Student: The target is cytochrome c oxidase assembly protein subunit 17: MGSSLTTPLNITDESKTSAKKKKICCVCLDTKKLRDECIVNLGEQKCKKYIDDHNQCLRNEGFDIK

The starting antibody Fv, with its heavy chain (HC) and light chain (LC) each numbered sequentially, is: VH: QVQLQESGPGLVKPSETLSLTCTVSGGSISGIYQAWGWIRQPPGKGLEWIGSILHTGISFYNPSLKSRVTISVDTSKNQFSLKMNSMTAADTAVYYCARQELFEIGSGGSSTTVAFDYWGQGTLVTVSS VL: QSALTQPPSVSGAPGQRVAISCTGSSANIEDLENVHWYQQLPRTAPKLLIYGNSYRPSGVPDRFSGSQSGTSASLVITGLQPEDEADYFCQSFDISLSADVFGTGTKVTVL

Backbone model:
Amino acid sequence: MGSSLTTPLNITDESKTSAKKKKICCVCLDTKKLRDECIVNLGEQKCKKYIDDHNQCLRNEGFDIK
Amino acid sequence: QVQLQESGPGLVKPSETLSLTCTVSGGSISGIYQAWGWIRQPPGKGLEWIGSILHTGISFYNPSLKSRVTISVDTSKNQFSLKMNSMTAADTAVYYCARQELFEIGSGGSSTTVAFDYWGQGTLVTVSS
Amino acid sequence: QSALTQPPSVSGAPGQRVAISCTGSSANIEDLENVHWYQQLPRTAPKLLIYGNSYRPSGVPDRFSGSQSGTSASLVITGLQPEDEADYFCQSFDISLSADVFGTGTKVTVL
């Protein structure tokens, strides 16, 4: 539950084939919100956990995130 | 002008749960650029950060305490709270609530830092059989 | 657990200079404007004295100054006054722990 990950679970072939067309702006919205709220209030340095959580969600969605 | 006041029991039995509330007055807990923290100090010893919370509910915990600590916020009451499970004698301390404020620093405000600028007076919590 | 080390005590006569060290690591002091100092008078709550290594909040006298070099920070009190007798704690954010950490504390005694 927690952050709403929109990562496909590979339930169907159509779901799997469309996953790479998702835009970065439109996935991982729950982790993005948490990251953005943390950074606005505390600055980037204190928000490493939430930045890392969002980046991991993006990696799970197939984006190349360092 | 902002004032913080801790409230809760001063005596807790071993293995029970500590529950403390911090009431904020003279300002809103819902302000931007702020977080709300709990810090403790065993008698005659140093300060230990327990955790902090944003008015949005986003929380941060000391890794050494995270498994037994929950911090929550109630914006309608202008309060935030601490629950700490499984109390032992080692948890006897003065418990402070405090505001963390985001400060601009550097040339033209090019950088930021966060420090505890307002503290409550503290409440002694003793863990004893 | 302690993350920042301070001497247990320092002392000086009125009018003199004392310095308090705060030693940490690259994860919590080095290359960050991240060290804060708090004054705790006997039986009172801590009070913010210095933030961001060297900045003074309104109302803090300029005889209090802070600096940082490498993995260490320093609080200097010049023109030491009897009311400066207190405990002093440094504090920073440790990036590797994602945690606020306090120093071990230093008692300043005015002779």
């Amino acid at each position: 539950m927690g952050s709403s990950l929109t990562t496909p679970l590979n339930i169907t072939d159509e779901s799997k084939t469309s996953a790479k067309k998702k835009k970065i702006c439109c996935v991982c919205l729950d982790t993005k919100k948490l990251r953005d709220e943390c950074i606005v209030n505390l600055g980037e340095q204190k928000c490493k956990k939430y930045i890392d959580d969002h980046n991991q969600c993006l990696r799970n969605e197939g984006f190349d995130i360092k | 002008q902002v004032q913080l006041q801790e409230s809760g029991p001063g005596l807790v039995k071993p293995s029970e749960t500590l529950s403390l509330t911090c009431t904020v007055s003279g300002g809103s807990i819902s302000g931007i650029y702020q977080a709300w923290g709990w810090i403790r100090q065993p008698p005659g010893k140093g300060l230990e950060w327990i955790g902090s919370i944003l008015h949005t509910g986003i929380s941060f915990y000391n890794p050494s305490l995270k498994s037994r600590v929950t911090i929550s916020v109630d914006t309608s009451k202008n309060q935030f709270s601490l629950k700490m499970n499984s109390m032992t004698a080692a948890d006897t301390a003065v418990y402070y609530c405090a505001r963390q404020e985001l400060f601009e620093i550097g040339s033209g405000g090019s950088s930021t830092t966060v420090a505890f600028d307002y503290w409550g007076q503290g409440t002694l919590v003793t863990v004893s059989s | 657990q302690s993350a920042l080390t301070q001497p247990p005590s320092v002392s000086g006569a009125p009018g003199q200079r004392v310095a308090i060290s705060c030693t940490g690591s690259s994860a919590n002091i080095e290359d960050l404007e991240n060290v804060h100092w708090y004054q705790q008078l006997p039986r009172t709550a801590p009070k913010l004295l210095i933030y961001g290594n060297s900045y003074r909040p309104s109302g803090v006298p300029d005889r209090f100054s802070g600096s940082q070099s490498g993995t260490s920070a320093s609080l200097v009190i010049t023109g030491l006054q009897p009311e400066d007798e207190a405990d002093y704690f440094c504090q920073s954010f440790d990036i590797s722990l994602s945690a606020d950490v306090f120093g071990t504390g230093t008692k300043v005694t005015v002779l």

Tutor: All the structures and binding outcomes we discuss are computed predictions, not measurements.

Student: What does HC Leu102→Asn do? The leucine, in CDR-H3, rests against target Leu42.

Tutor: It gives a predicted gain, and this mutant becomes the working design. Asparagine still packs against target Leu42 and adds a hydrogen bond to the backbone of target Asn41, while HC Ala35 also settles against that leucine. Adding a polar contact without giving up the packing may be what helps in this setting.

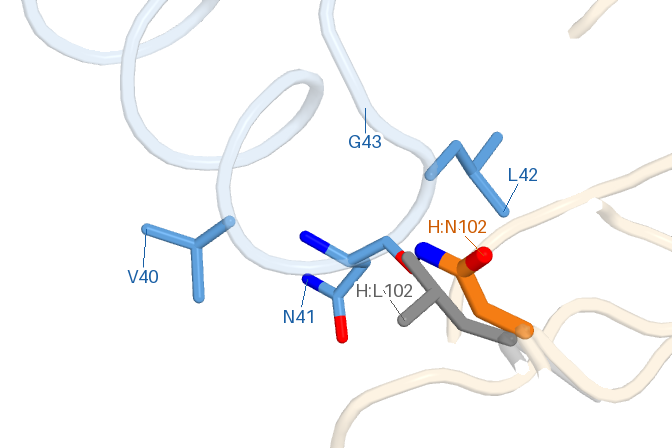
HC Leu102→Asn, with the old side chain gray, the new one orange, and target Val40, Asn41, Leu42 and Gly43 blue. Throughout, dashed lines are the polar contacts of just the one model drawn; only those that persist from model to model count as bonds in the text.

Student: Suppose that asparagine changes again, HC Asn102→Thr, along with HC Gln34→Asn in CDR-H1, where the glutamine grazes target Asn41.

Tutor: The pair is predicted to be deleterious, so it is dropped. No reliable bound arrangement emerges. Threonine branches close to its backbone and may not reproduce the asparagine's hydrogen bond, but either mutation could be responsible.

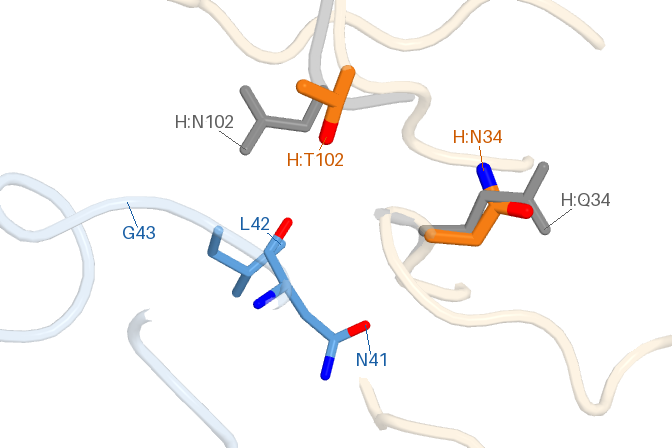
HC Asn102→Thr and Gln34→Asn, overlaid on the earlier design's pose beside target Asn41, Leu42 and Gly43.

Student: LC Asn34, in CDR-L1, only brushes target Gln45. How does LC Asn34→Thr fare?

Tutor: It is predicted to be neutral, and the asparagine stays. Threonine makes no consistent contact with the target, which suggests that the original light touch contributes little.

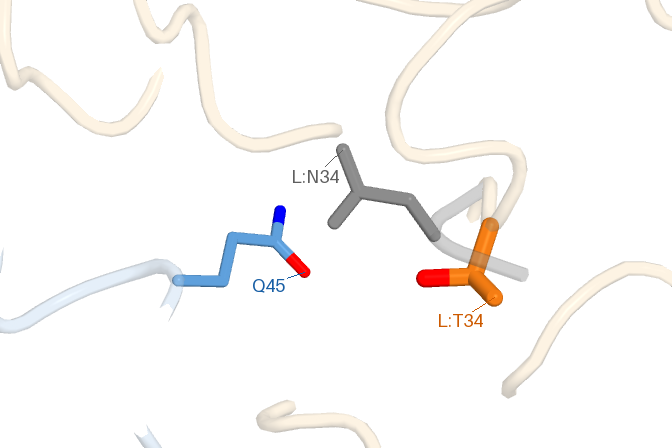
LC Asn34→Thr, shown with target Gln45.

Student: What about HC Tyr33→Arg in CDR-H1? The tyrosine has a backbone hydrogen bond to target Asn41.

Tutor: This mutant is expected to be a stronger binder, and HC Arg33 is carried forward. The backbone hydrogen bond persists, since it needs no particular side chain. Meanwhile, HC Ile32 loses its packing against target Val40, as does HC Ala35 against target Leu42. These contacts do not explain the improvement.

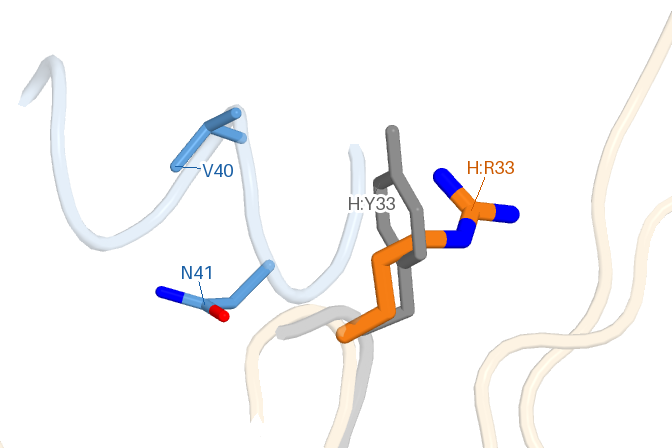
HC Tyr33→Arg beside target Val40 and Asn41.

Student: Take HC Gln100→Tyr in CDR-H3 with LC Phe93→Trp and LC Ile95→Tyr in CDR-L3. The glutamine just reaches target Lys46, the phenylalanine lies against target Gln45 and Lys46, and the isoleucine against target Gln45.

Tutor: Together they bring no predicted change, and none is kept. LC Tyr95 packs against target Gln45 and hydrogen-bonds to it, but LC Trp93 retains only the packing with target Lys46. HC Tyr100 merely skims target Leu42 and Lys46. The larger rings may simply trade one contact for another.

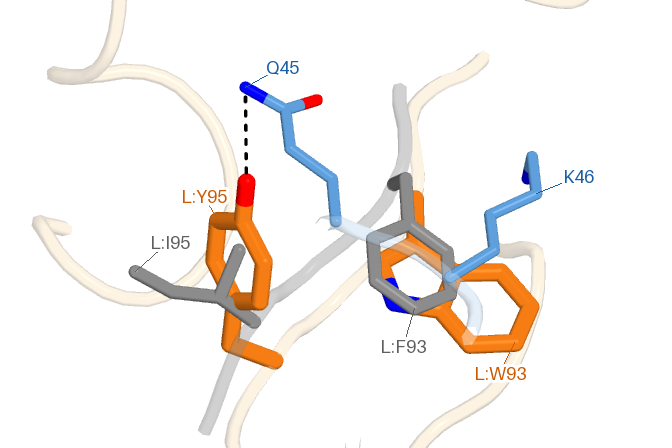
LC Phe93→Trp and Ile95→Tyr with target Gln45 and Lys46.

Student: And if the same glutamine and phenylalanine change as HC Gln100→Glu and LC Phe93→Tyr, together with LC Leu32→Thr? That CDR-L1 leucine has only a glancing contact with target Gln45.

Tutor: That combination is predicted to be beneficial, and all three mutations enter the working design. HC Glu100 forms a salt bridge with target Lys46, LC Thr32 packs against target Gln45, and LC Tyr93 keeps the phenylalanine's contacts. HC Ile32 also returns to target Val40. Glutamate is about the size of glutamine but complements the lysine's positive charge, making it a plausible contributor, though no mutant separates its effect from the others.

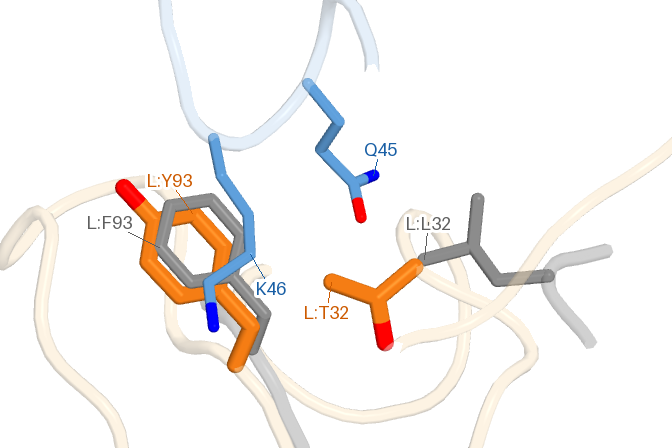
LC Phe93→Tyr and Leu32→Thr with target Gln45 and Lys46.

Student: How about HC Gln34→Lys, HC Thr56→Ser and LC Asp31→Glu? The CDR-H2 threonine both packs against and hydrogen-bonds to target Glu37. The glutamine lightly touches target Asn41, and the CDR-L1 aspartate does the same to target Gln45.

Tutor: Predicted binding stays about level, so the working design is unchanged. Serine's hydroxyl keeps the hydrogen bond, but the packing goes, probably with the missing methyl group. The other new side chains remain marginal. LC Thr32 gains a backbone hydrogen bond to target Gln45, while LC Ile95 stops packing there and HC Ser59 loses its backbone hydrogen bond to target Tyr50. These shifts may offset one another.

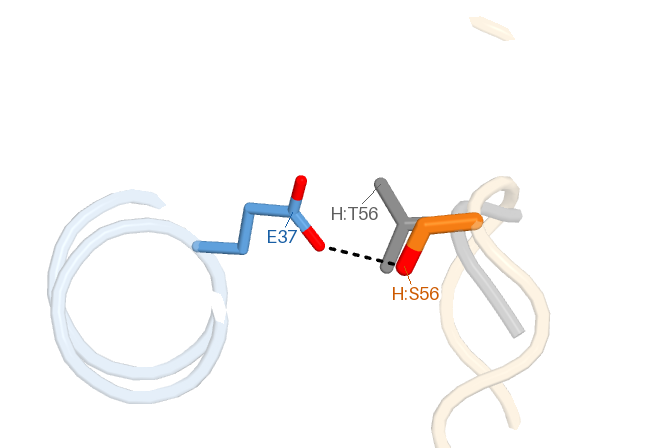
HC Thr56→Ser next to target Glu37.

Student: HC Leu54, in CDR-H2, sits against target Asn41 and Leu42. What comes of HC Leu54→Ile?

Tutor: The swap is predicted to be neutral and is not adopted here. Isoleucine meets the same target residues, so the site seems to accept either branching pattern in a hydrophobic side chain of this size.

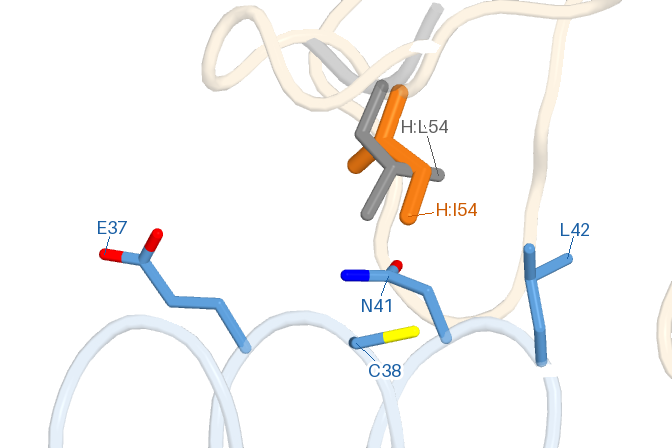
HC Leu54→Ile among target Glu37, Cys38, Asn41 and Leu42.

Student: Consider HC Glu100→Asp, HC Val114→Tyr and LC Tyr93→His. The glutamate pairs with target Lys46, the CDR-H3 valine nestles against target Leu42 and Lys46, and the tyrosine lies along target Gln45 and Lys46.

Tutor: The result is a large predicted loss, and the mutant is discarded. It has no dependable pose, so any explanation is tentative. Aspartate may be too short for the salt bridge, tyrosine may crowd the valine's space, and histidine offers a smaller, more polar ring for packing.

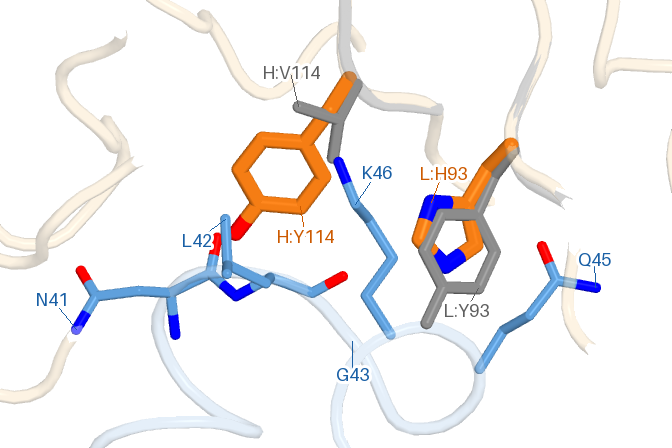
HC Val114→Tyr and LC Tyr93→His, superimposed on the earlier design's pose with target Asn41, Leu42, Gly43, Gln45 and Lys46.

Student: What happens with LC Thr32→Ser, given that the threonine packs against target Gln45?

Tutor: Neither a gain nor a loss is predicted, and threonine is retained. The smaller serine hardly reaches target Gln45, so close packing from this position appears dispensable.

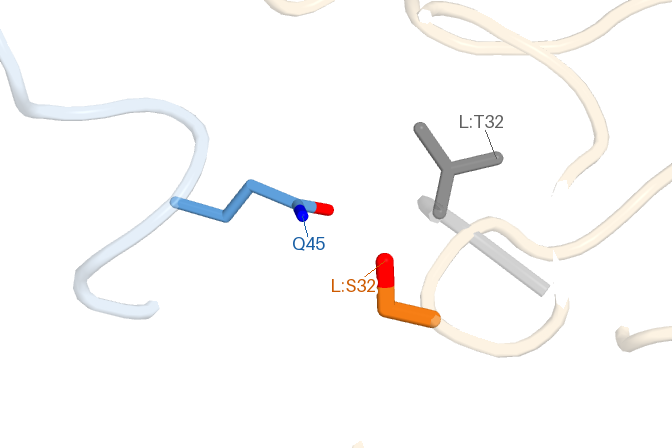
LC Thr32→Ser near target Gln45, with the old binder overlaid on the new pose.

Student: And HC Ile32→Asp with HC Phe60→Met? The CDR-H1 isoleucine contacts target Val40, and the CDR-H2 phenylalanine fits against target Cys38, Leu42 and Tyr50.

Tutor: This mutant is expected to be a much weaker binder, so both original residues stay. It cannot be placed on the target with confidence. Aspartate would put a charge beside a nonpolar valine, and flexible methionine would replace a broad, rigid ring on a hydrophobic patch. Either or both could be costly.

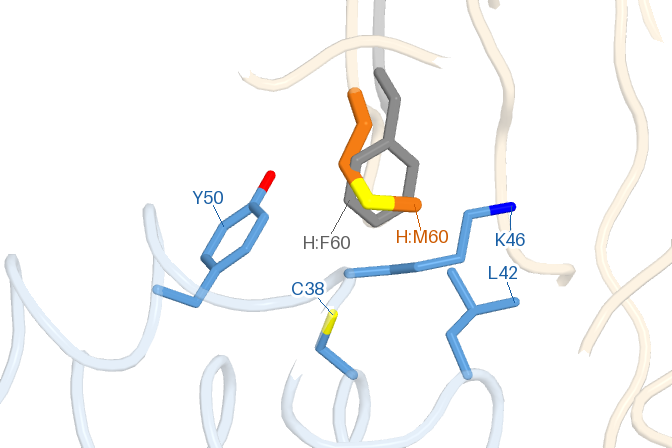
HC Phe60→Met with target Cys38, Leu42, Lys46 and Tyr50.

Student: What of HC Leu54→Phe, HC Val114→Tyr and LC Asp31→Gln? On the target, the leucine meets Asn41 and Leu42, the valine meets Leu42 and Lys46, and the aspartate grazes Gln45.

Tutor: They are predicted to be strongly deleterious and are left behind. The bound geometry is too uncertain to give contacts, but the added aromatic bulk may overfill the space around target Leu42. Both mutants carrying HC Tyr114 fare badly, which casts suspicion on it, although it never appears alone.

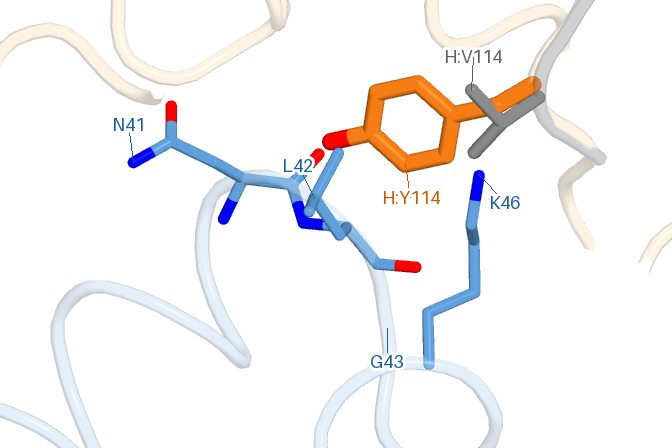
HC Val114→Tyr, placed on the earlier design's pose beside target Asn41, Leu42, Gly43 and Lys46.

Student: How does HC Ile32→Val do alongside HC Ser59→Thr? The isoleucine leans on target Val40, and the CDR-H2 serine has a backbone hydrogen bond to target Tyr50.

Tutor: Binding is expected to be much the same, and neither mutation is taken up. Threonine preserves the backbone bond, while the shorter valine only brushes target Val40 and Asn41. Slightly looser packing there seems tolerable.

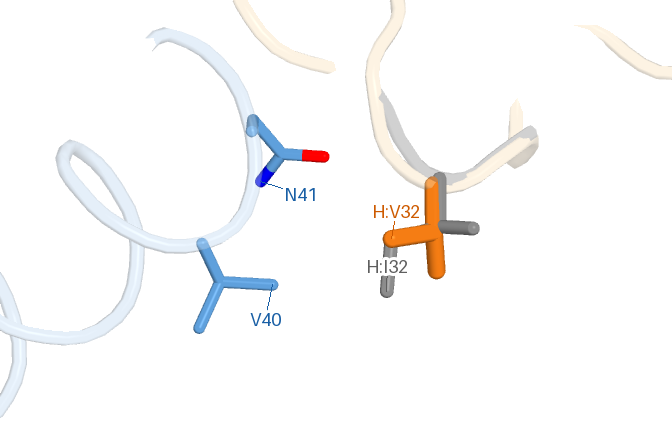
HC Ile32→Val beside target Val40 and Asn41.

Student: Suppose HC Leu54→Ile is paired with HC Asn102→Leu, which restores the starting residue. The leucine at HC 54 contacts target Asn41 and Leu42, while the asparagine bonds to the backbone of the former and packs against the latter.

Tutor: Here there is a predicted gain, and the pair joins the working design. HC Ile54 keeps the same partners, and HC Leu102 packs against target Leu42 without the hydrogen bond. HC Gln34 gains a backbone hydrogen bond to target Asn41 and HC Ala35 again meets target Leu42, though HC Ser59 loses its bond to target Tyr50.

Since HC Ile54 alone is predicted to be neutral in the same background, the return to HC Leu102 appears to make the difference, perhaps in concert with it. Yet asparagine is favored in the starting design. The preference at this position probably depends on the surrounding residues.

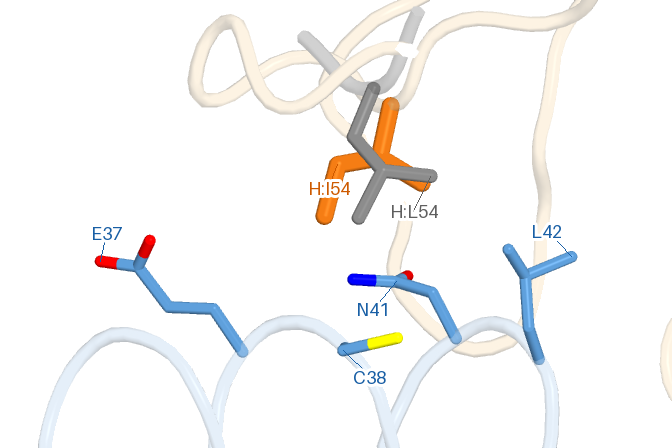
HC Leu54→Ile, shown with target Glu37, Cys38, Asn41 and Leu42.

Student: What about HC Gln34→Asn, HC Ile58→Met and LC Thr32→Arg? The glutamine now has that backbone bond to target Asn41, the CDR-H2 isoleucine lies against target Leu34 and Tyr50, and the threonine against target Gln45.

Tutor: The set is predicted to be neutral and is not carried forward. Methionine keeps the isoleucine's contacts and also reaches target Cys38, but HC Asn34 and LC Arg32 only skim their target partners. Extra hydrophobic packing may balance what is given up.

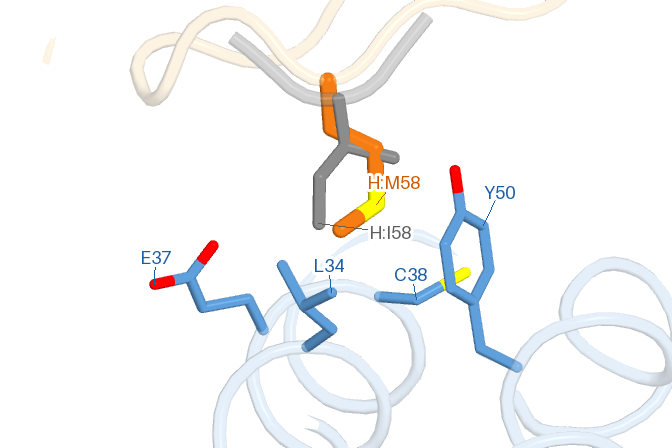
HC Ile58→Met among target Leu34, Glu37, Cys38 and Tyr50.

Student: LC Asp100, in CDR-L3, forms a salt bridge with target Lys46. What does LC Asp100→Trp do?

Tutor: It causes a large predicted loss, so the aspartate stays. No trustworthy pose emerges, but the effect belongs to this one mutation. Tryptophan removes a negative partner for the lysine and adds considerable bulk, and either could explain the result.

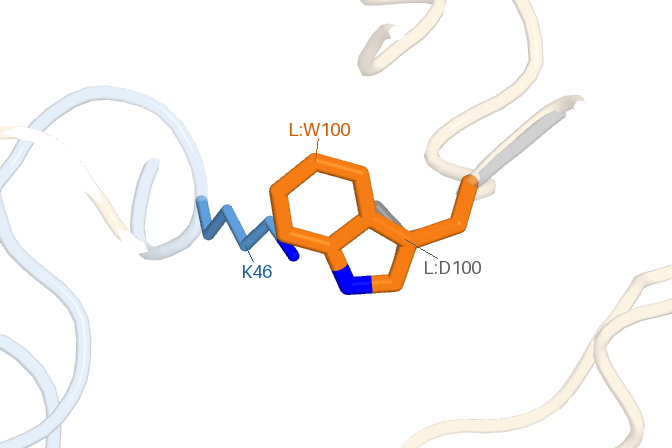
LC Asp100→Trp, overlaid on the earlier design's pose next to target Lys46.

Student: Which design comes out best overall?

Tutor: The working design with HC Tyr33→Arg, Leu54→Ile and Gln100→Glu, plus LC Leu32→Thr and Phe93→Tyr. HC 102 is leucine, as at the start. It is expected to be a much stronger binder than the starting design, and its modelled interface carries moderate confidence.

Its sequence is: VH: QVQLQESGPGLVKPSETLSLTCTVSGGSISGIRQAWGWIRQPPGKGLEWIGSIIHTGISFYNPSLKSRVTISVDTSKNQFSLKMNSMTAADTAVYYCAREELFEIGSGGSSTTVAFDYWGQGTLVTVSS VL: QSALTQPPSVSGAPGQRVAISCTGSSANIEDTENVHWYQQLPRTAPKLLIYGNSYRPSGVPDRFSGSQSGTSASLVITGLQPEDEADYFCQSYDISLSADVFGTGTKVTVL

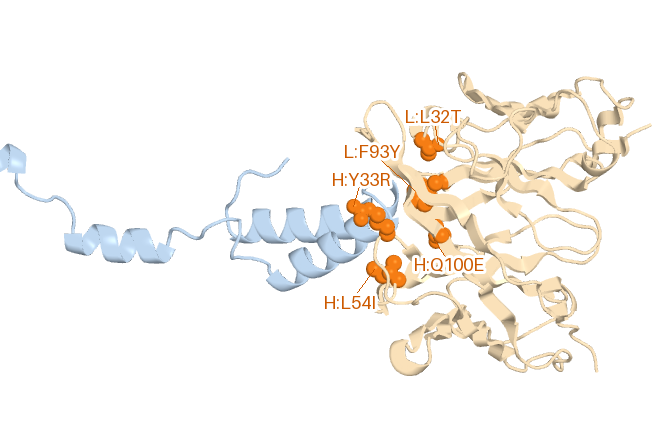
The whole final complex, with the target pale blue, the binder pale orange, and side chains that differ from the start as orange spheres.

Student: So what does this target want from a binder?

Tutor: The predictions favor well-fitted hydrophobic packing on a mostly helical site. Target Leu42 is surrounded by aliphatic HC Ala35, Ile54, Leu102 and Val114, along with the ring of HC Phe60. That ring also meets target Cys38 and Tyr50, while HC Ile58 covers target Leu34 and Tyr50, and HC Ile32 covers target Val40.

They also favor acidic partners for target Lys46, namely LC Asp100 and HC Glu100, with an aromatic ring at LC 93 alongside. HC Thr56 offers a hydroxyl to target Glu37, and HC Arg33 and Gln34 make backbone hydrogen bonds to target Asn41. Arginine is preferred to tyrosine at HC 33 for unclear reasons, the choice at HC 102 depends on context, and the CDR-L1 positions near target Gln45 tolerate variety.

The clearest thing to avoid is trading LC Asp100 for a bulky, uncharged residue like tryptophan. With less certainty, because those mutations come in groups, the predictions also discourage large rings at HC 54 and 114, a negative charge at HC 32, removing the ring at HC 60, and shortening HC Glu100 while shrinking the ring at LC 93.